The target was indole glucosinolate O-methyltransferase 4-like from Brassicaceae, possibly a single domain of it: MVAESLQKCKQTKKVGRNLTANQLQKPLSPSPKPVMTIEQQQHDSQEMVALQAERMVYSLTFPMVLKAALELGVIDTMATVEDGVWLSPSEIESRLPTKPTNPEAPMMLDWMMLLLASHSVLKCRVVETGENDQTGKTERVYAAEPVCKFFLKSSDGSGSLRSLFMLCHNHVIFTSLYVL

The starting design was a 68-residue minibinder with two helices: SKSLKERFEELDKKYFDLAKELFEELKEFKKNRGSKKAKKIKKKIRKILEELMKVADELYNVLMEIKN

A model of the two together, with the target as the first chain:
Amino acid sequence: MVAESLQKCKQTKKVGRNLTANQLQKPLSPSPKPVMTIEQQQHDSQEMVALQAERMVYSLTFPMVLKAALELGVIDTMATVEDGVWLSPSEIESRLPTKPTNPEAPMMLDWMMLLLASHSVLKCRVVETGENDQTGKTERVYAAEPVCKFFLKSSDGSGSLRSLFMLCHNHVIFTSLYVL
Amino acid sequence: SKSLKERFEELDKKYFDLAKELFEELKEFKKNRGSKKAKKIKKKIRKILEELMKVADELYNVLMEIKN
Repeated sequence: MVAESLQKCKQTKKVGRNLTANQLQKPLSPSPKPVMTIEQQQHDSQEMVALQAERMVYSLTFPMVLKAALELGVIDTMATVEDGVWLSPSEIESRLPTKPTNPEAPMMLDWMMLLLASHSVLKCRVVETGENDQTGKTERVYAAEPVCKFFLKSSDGSGSLRSLFMLCHNHVIFTSLYVL
Repeated sequence: SKSLKERFEELDKKYFDLAKELFEELKEFKKNRGSKKAKKIKKKIRKILEELMKVADELYNVLMEIKN
């Protein structure tokens, strides 16, 4: 479920899919490949969007991940990183206000940050491990999207969106639903 | 021996299933508003909401175990 969504965030592909360029003239030319109709393609896309909407309605994954990221200091840390600097999960972990001691922390932080990137809270890029390119291993690195600054607990008086988000996703709001 | 990620995924699925059940019960409540049946549906909705709140707290707490 969540893992599948995260896997999609970096692979939209397609460069050089020039079916139309390959068939400048068409109608009577035989179509060499089976293709989906425009209507079938739109229907499949609409089903994917509907599934996405269903996840937004029924899943609490993103709000809880964002809530935890705010409390752990991940958002604040990312928002204060120098422009053009991208950090691995281990580098972010070392910059947190309270260093995690759980041995699963790097993996869980990477997973949480990938989810945030799939929602345009962070940017994500894949790089070679160690940059020596000797193992073929890769890792994800992250940078903040501009939205992060609206969740800072800065003293300039603008922290209200952080507070509003925390209020909207706490126990009191769920209890209020009983007032049916 | 389950990892934090596995625990989170199990709770995430549990929340998803409960939320879908809540939506179906809300639709039934609307259909039966004002009838004797609606009282029974409302009681079930309250129970599902209580379970949803527990699972939501567990989801957040599993993520916060990263500290420890």

The site was mostly helical, comprising target V49 to L72, E104 to M112 and N170 to Y178, bordered by the loop around T101. All structures and binding effects described here were predicted by computation, and none was measured experimentally. Each design was made from the best so far, called the parent. Residues belong to the binder unless introduced as the target's.

## Design 1

R46->K, D57->L and L59->F altered helix 2, where R46 had rested on target Y178, D57 had grazed target H171, and L59 had contacted target M64. The predicted effect was neutral, and the starting design remained the parent. In a shifted pose, F59 reached target T61 and W111 and L57 brushed target M64, but K46 had no steady partner and D12 lost its hydrogen bond to target T61. Gains and losses may have cancelled.

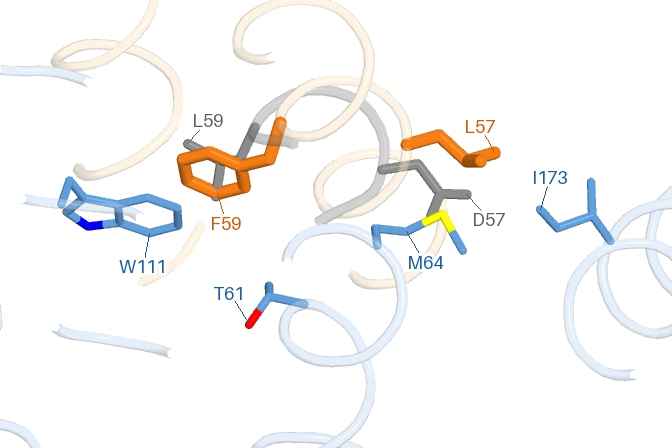
L59->F and D57->L (old side chains gray, new orange) near target T61, M64 and W111 (blue), with the parent overlaid on the new pose. These views use one predicted model apiece and draw its polar contacts as dashes; a bond that most other predictions lack is treated as absent in the text.

## Design 2

This design combined D12->Q, Y15->F, K20->Y and K67->Y. D12 had hydrogen-bonded to target T61, Y15 had covered target Y58 and L60, K20 had formed a salt bridge with target E54, and K67 had engaged target L72 and T101. The variant came out far behind in the prediction and was discarded. It could not be placed reliably, leaving the cause unresolved.

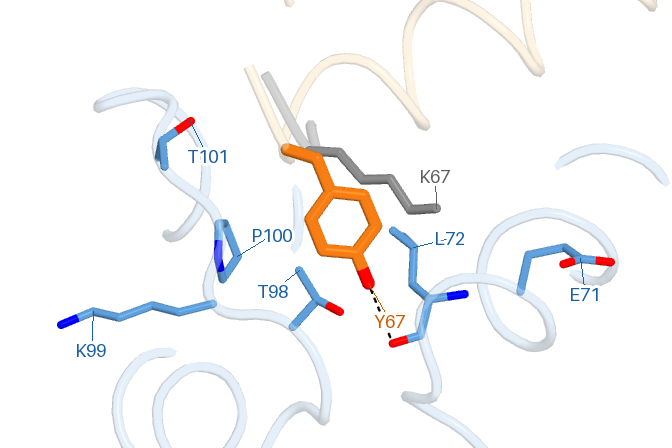
K67->Y beside target L72, P100 and T101.

## Design 3

Y15->I, E24->K and L26->Q all lay in helix 1. Of the old residues, only Y15 had steady contacts, with target Y58 and L60. The set was predicted to improve binding and was carried forward. I15 only grazed target T61, and K24 and Q26 had no steady partners, but the binder moved, bringing F8 onto target M108 and Y60 onto target M64. Removing the bulky ring may have allowed better seating.

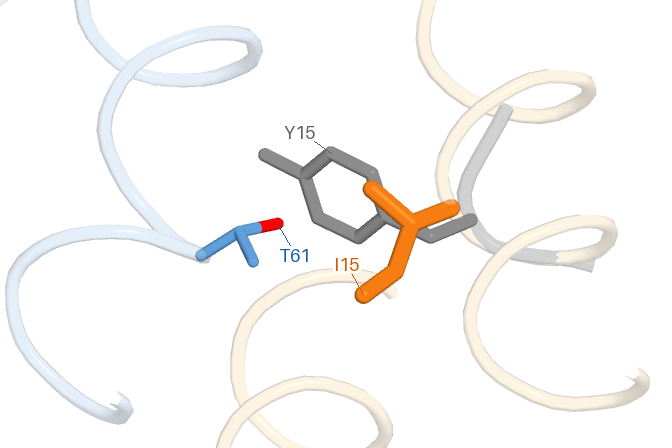
Y15->I near target T61, with the parent overlaid on the new pose.

## Design 4

D12->M replaced an aspartate that now barely reached target W111, and F23->L a ring left without steady contact. The predicted effect was positive, making this the new parent. The pose shifted again, with M12 against target T61 and W111 and L23 against target Q52, A53 and M56. I15, F16 and A19 also gained contacts. A nonpolar chain probably suited the tryptophan surface better than a carboxylate, although neither substitution was tested alone.

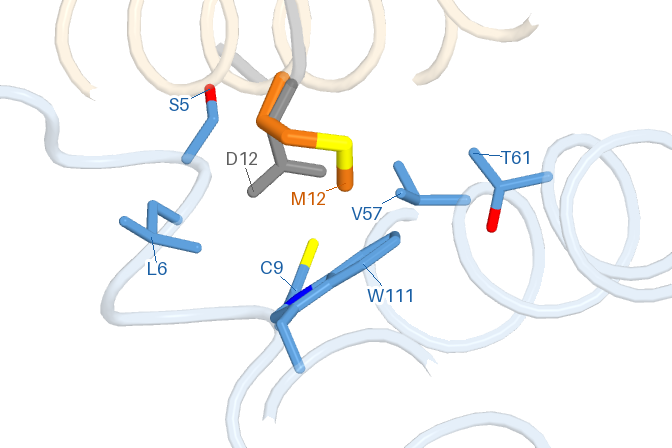
D12->M near target V57, T61 and W111, with the parent overlaid on the new pose.

## Design 5

The substitutions were F8->Y, L52->Y, I66->L and N68->Q. F8 had contacted target M108 and W111, and L52 target L60. I66 had nestled among target L72, P100, A105, M108 and L109, while the N68 backbone bonded to target T101. By the score, the variant was far inferior. Y8 and Y52 added hydrogen bonds to target W111 and L60, respectively, and Q68 still held target T101, but L66 lost target P100. Burying hydroxyls or reshaping residue 66 may have outweighed the new bonds.

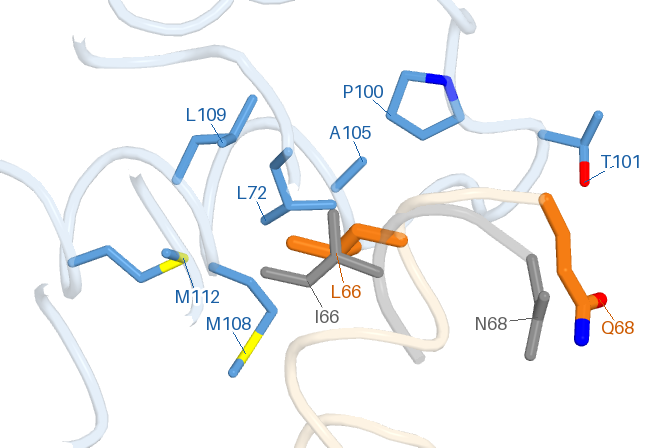
I66->L and N68->Q among target L72, P100, T101 and M108.

## Design 6

F16->E and I66->S made two hydrophobic positions polar. F16 had lain across target A53, E54 and V57, and I66 had filled the pocket between target L72 and M108. The pair was predicted to impair binding severely, and no dependable pose emerged. Glutamate may have been repelled by target E54, and serine may have underfilled the pocket.

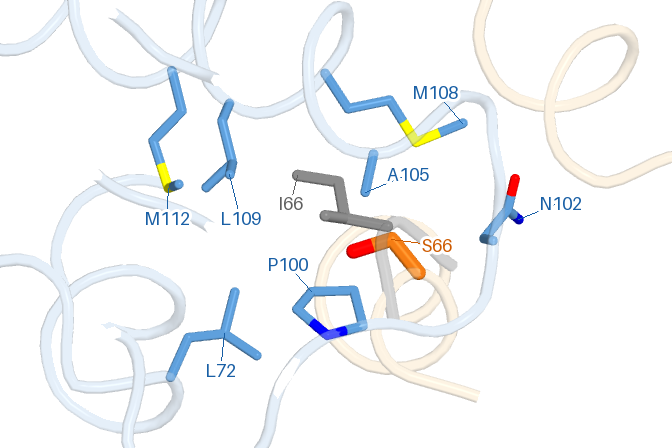
I66->S among target L72, P100, A105 and M108.

## Design 7

K13->L changed a residue with no steady partner, and A56->V one that skimmed target M64. The design came out level in the prediction, so the parent stayed. L13 remained unengaged and V56 settled on target M64, a gain perhaps offset by I15 losing target T61.

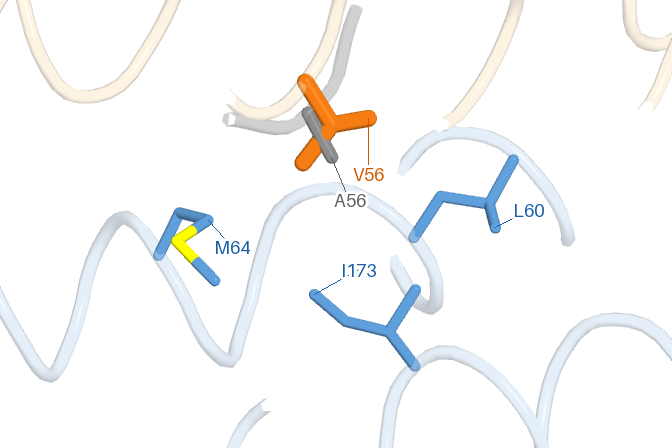
A56->V near target L60, M64 and I173.

## Design 8

Y60->M and L63->A shrank two side chains of helix 2. Y60 had spanned target M64, K67 and A68 and hydrogen-bonded to target E71, while L63 had contacted target V65, A68, W111 and M112. The predicted effect was strongly negative. No trustworthy pose remained, plausibly because both substitutions removed packing surface from the interface.

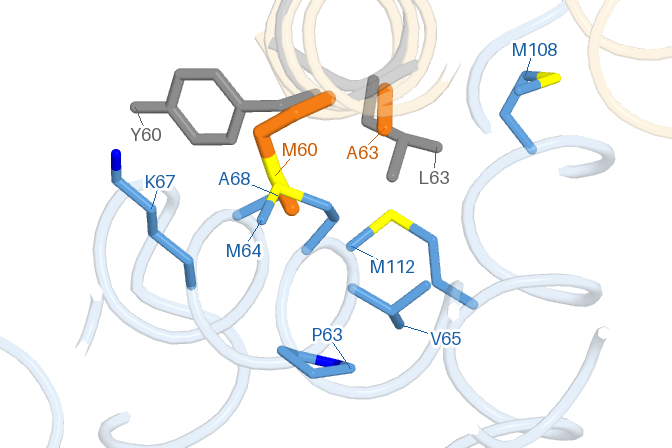
L63->A and Y60->M, overlaid on the parent's pose, near target M64, V65, A68 and M112.

## Design 9

I15->K, F16->Y and A19->L were made together. I15 had touched target V57 and T61; F16, target A53, E54 and V57; and A19, target A53 and M56. In the prediction the variant fell far behind, and its placement was uncertain. Added charge, polarity or bulk could each have disturbed this largely nonpolar stretch.

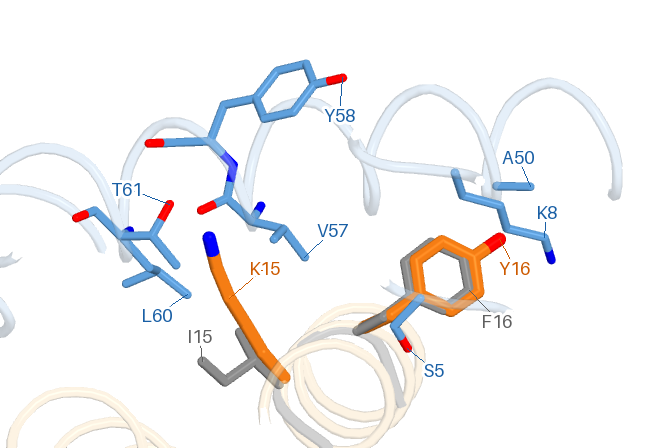
F16->Y and I15->K, overlaid on the parent's pose, near target V57, Y58 and T61.

## Design 10

F16->Y recurred with K20->T, L23->R and M53->F. F16, K20 and L23 had clustered around target A53, and M53 had met target V172 and T175. The result was markedly inferior by the score. F53 found target L60 and L177, but Y16 and R23 made only glancing contacts, T20 had no steady ones, and A19 lost target M56. The more polar face of helix 1 had apparently loosened from the target.

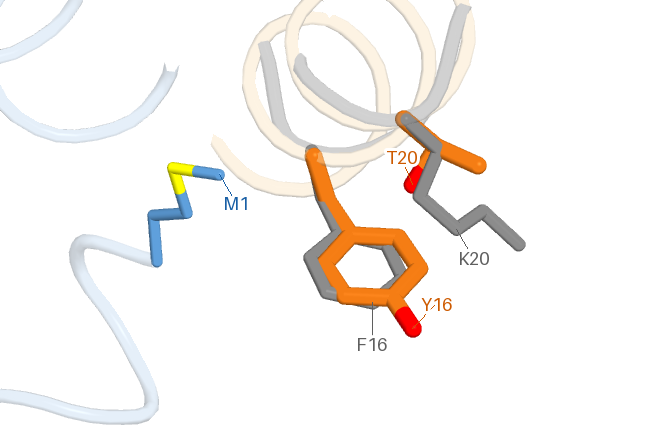
F16->Y and K20->T with target M1, the parent overlaid on the new pose.

## Design 11

A19->I enlarged a residue facing target A53 and M56, while Y60->I removed the ring lying along target M64 to E71. Binding was predicted to be greatly impaired. I19 added target V57, but I60 lost target A68 and E71, including the hydrogen bond, and the pose shifted. Crowding at position 19, loss of the tyrosine, or both may have been responsible.

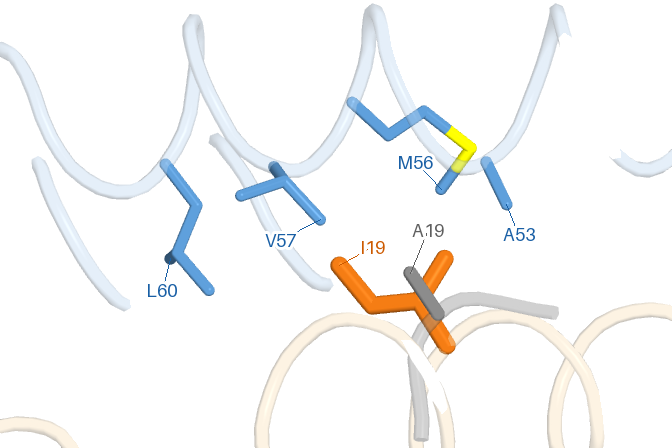
A19->I near target A53, M56 and V57.

## Design 12

I15->W added bulk opposite target V57 and T61, and I66->V shortened the residue between target L72 and M108. A large negative effect was predicted, with no reliable pose. Tryptophan may have been too large or valine too small, but their effects were not separated.

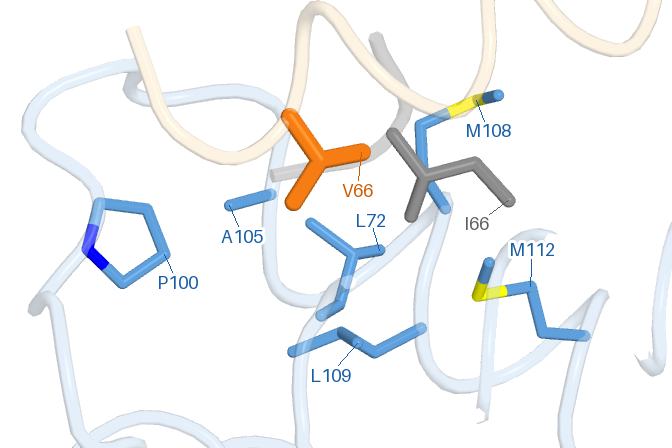
I66->V among target L72, P100, A105 and M108.

## Design 13

This design carried L4->E, E9->Q, A56->Q and K67->T. L4 had contacted target M108 and, through its backbone, target E104. E9 had lacked a steady partner, A56 had grazed target M64, and K67 had leaned on target L72. The variant proved far inferior by the score and could not be positioned with confidence. One possible cause was repulsion between E4 and target E104.

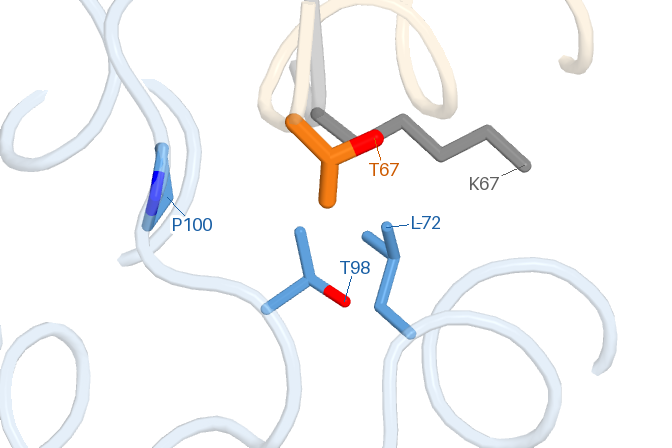
K67->T near target L72, T98 and P100.

## Design 14

K40->E and L49->I were introduced into helix 2 of the parent, still design 4. K40 had no steady contact, and L49 scarcely reached target V179. The design came out ahead in the prediction and became the parent. E40 stayed unengaged, whereas I49 lay against target L177 and Y178. This suggested a better fit for isoleucine, although the charge reversal may also have contributed.

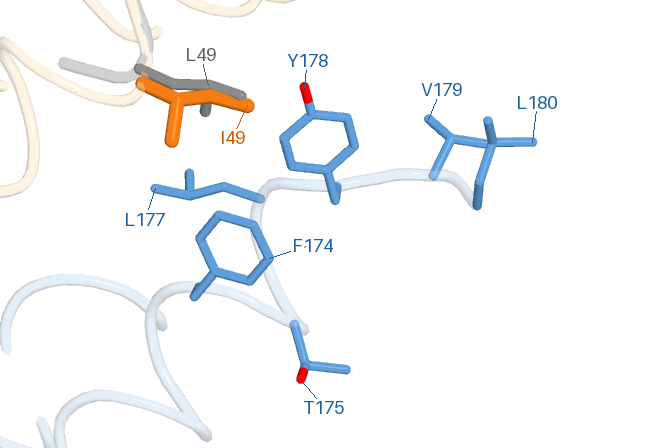
L49->I near target F174, L177 and Y178.

## Design 15

I15->L and L63->I exchanged isomers at residues touching, respectively, target V57 and target V65, A68, W111 and M112. Predicted binding was essentially unchanged, and neither substitution was kept. L15 retained target V57, while I63 met target M64, M108 and M112. Both positions seemed to tolerate altered branching at constant size.

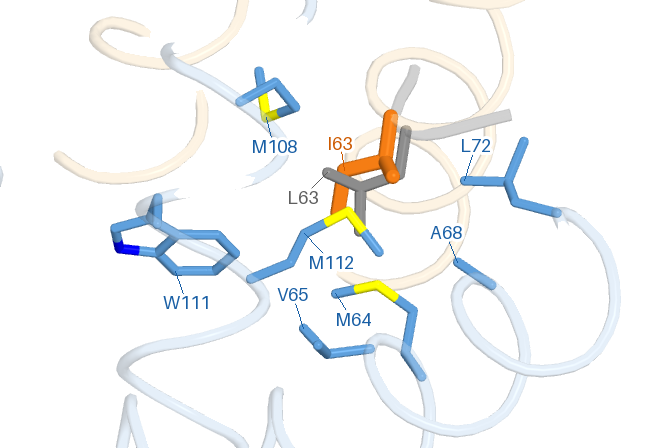
L63->I among target M64, V65, M108 and M112.

## Design 16

K13->E, I15->M, F29->Y and L59->I were combined. I15 had contacted target V57 and L59 target T61, while K13 and F29 had no steady partners. Superior by the score, this design replaced the parent. M15 spanned target V57 and L60, E13 remained unengaged, and Y29 and I59 only brushed the target. Elsewhere, L22, R46 and L52 gained target L177, Y178 and F174, respectively. Methionine's flexible reach may have helped, though it was not tested alone.

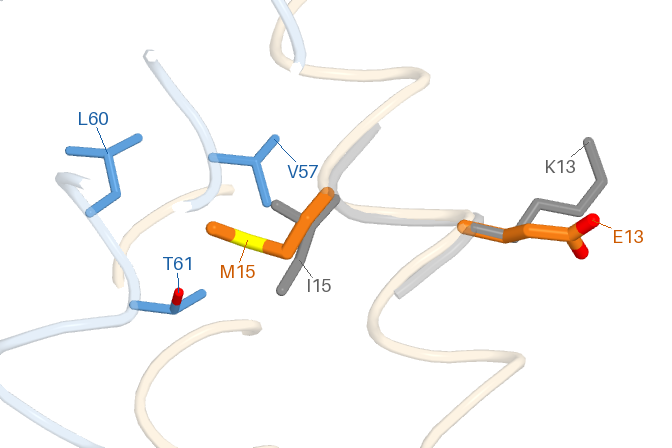
I15->M and K13->E with target V57, L60 and T61.

## Design 17

The substitutions were F16->I, R33->K and L52->H. F16 had covered target A53 and E54, the loop residue R33 had no steady contact, and L52 had bridged target L60 and F174. The predicted effect was sharply negative, and the parent was retained. I16 moved to target M1 and V57, K33 stayed unengaged, and H52 lost target F174, while L22 and R46 lost target L177 and Y178. Histidine may have been too polar for this patch, or isoleucine a poor substitute for the ring.

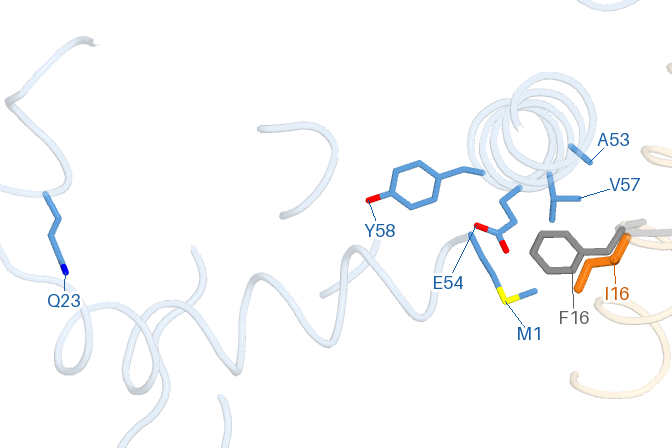
F16->I near target M1, A53, E54 and V57.

## Final design

Design 16 was the best overall, far superior to the start by the score and with a confidently predicted interface. It carried D12->M, K13->E, Y15->M, F23->L, E24->K, L26->Q, F29->Y, K40->E, L49->I and L59->I.

Its sequence was: SKSLKERFEELMEKMFDLAKELLKEQKEYKKNRGSKKAKEIKKKIRKIIEELMKVADEIYNVLMEIKN

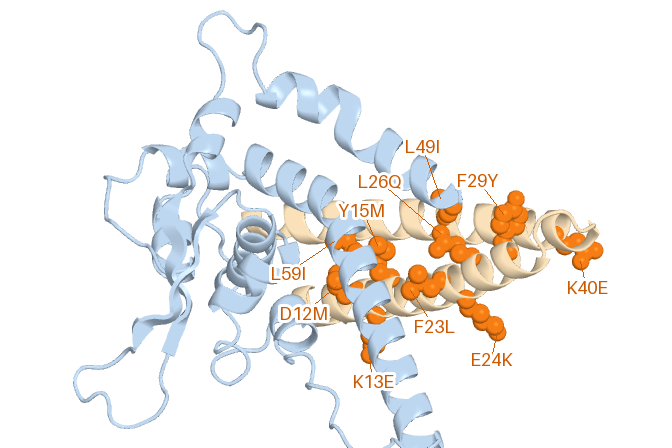
The final complex, with the target pale blue, the binder pale orange and side chains differing from the start as orange spheres.

The predictions favored a largely hydrophobic face across both binder helices, although every design changed several residues, so individual preferences remained inferences. On helix 1, this meant F8 and M12 against target W111, a medium-sized nonpolar residue at 15 against target V57, and F16, a small A19 and L23 around target A53. On helix 2, it meant aliphatic I49 and L52 near target F174, Y60 hydrogen-bonding to target E71, leucine or isoleucine at 63, and I66 in the pocket between target L72 and M108.

The predictions disfavored designs that replaced F16, Y60 or I66, even conservatively, as well as those that enlarged A19, reduced L63 to alanine, or put tryptophan at 15 or a polar ring at 52. Charge reversals were accepted at positions without steady target contact, whereas designs placing charge at the packing positions 4, 15, 16 or 23 all came out far behind.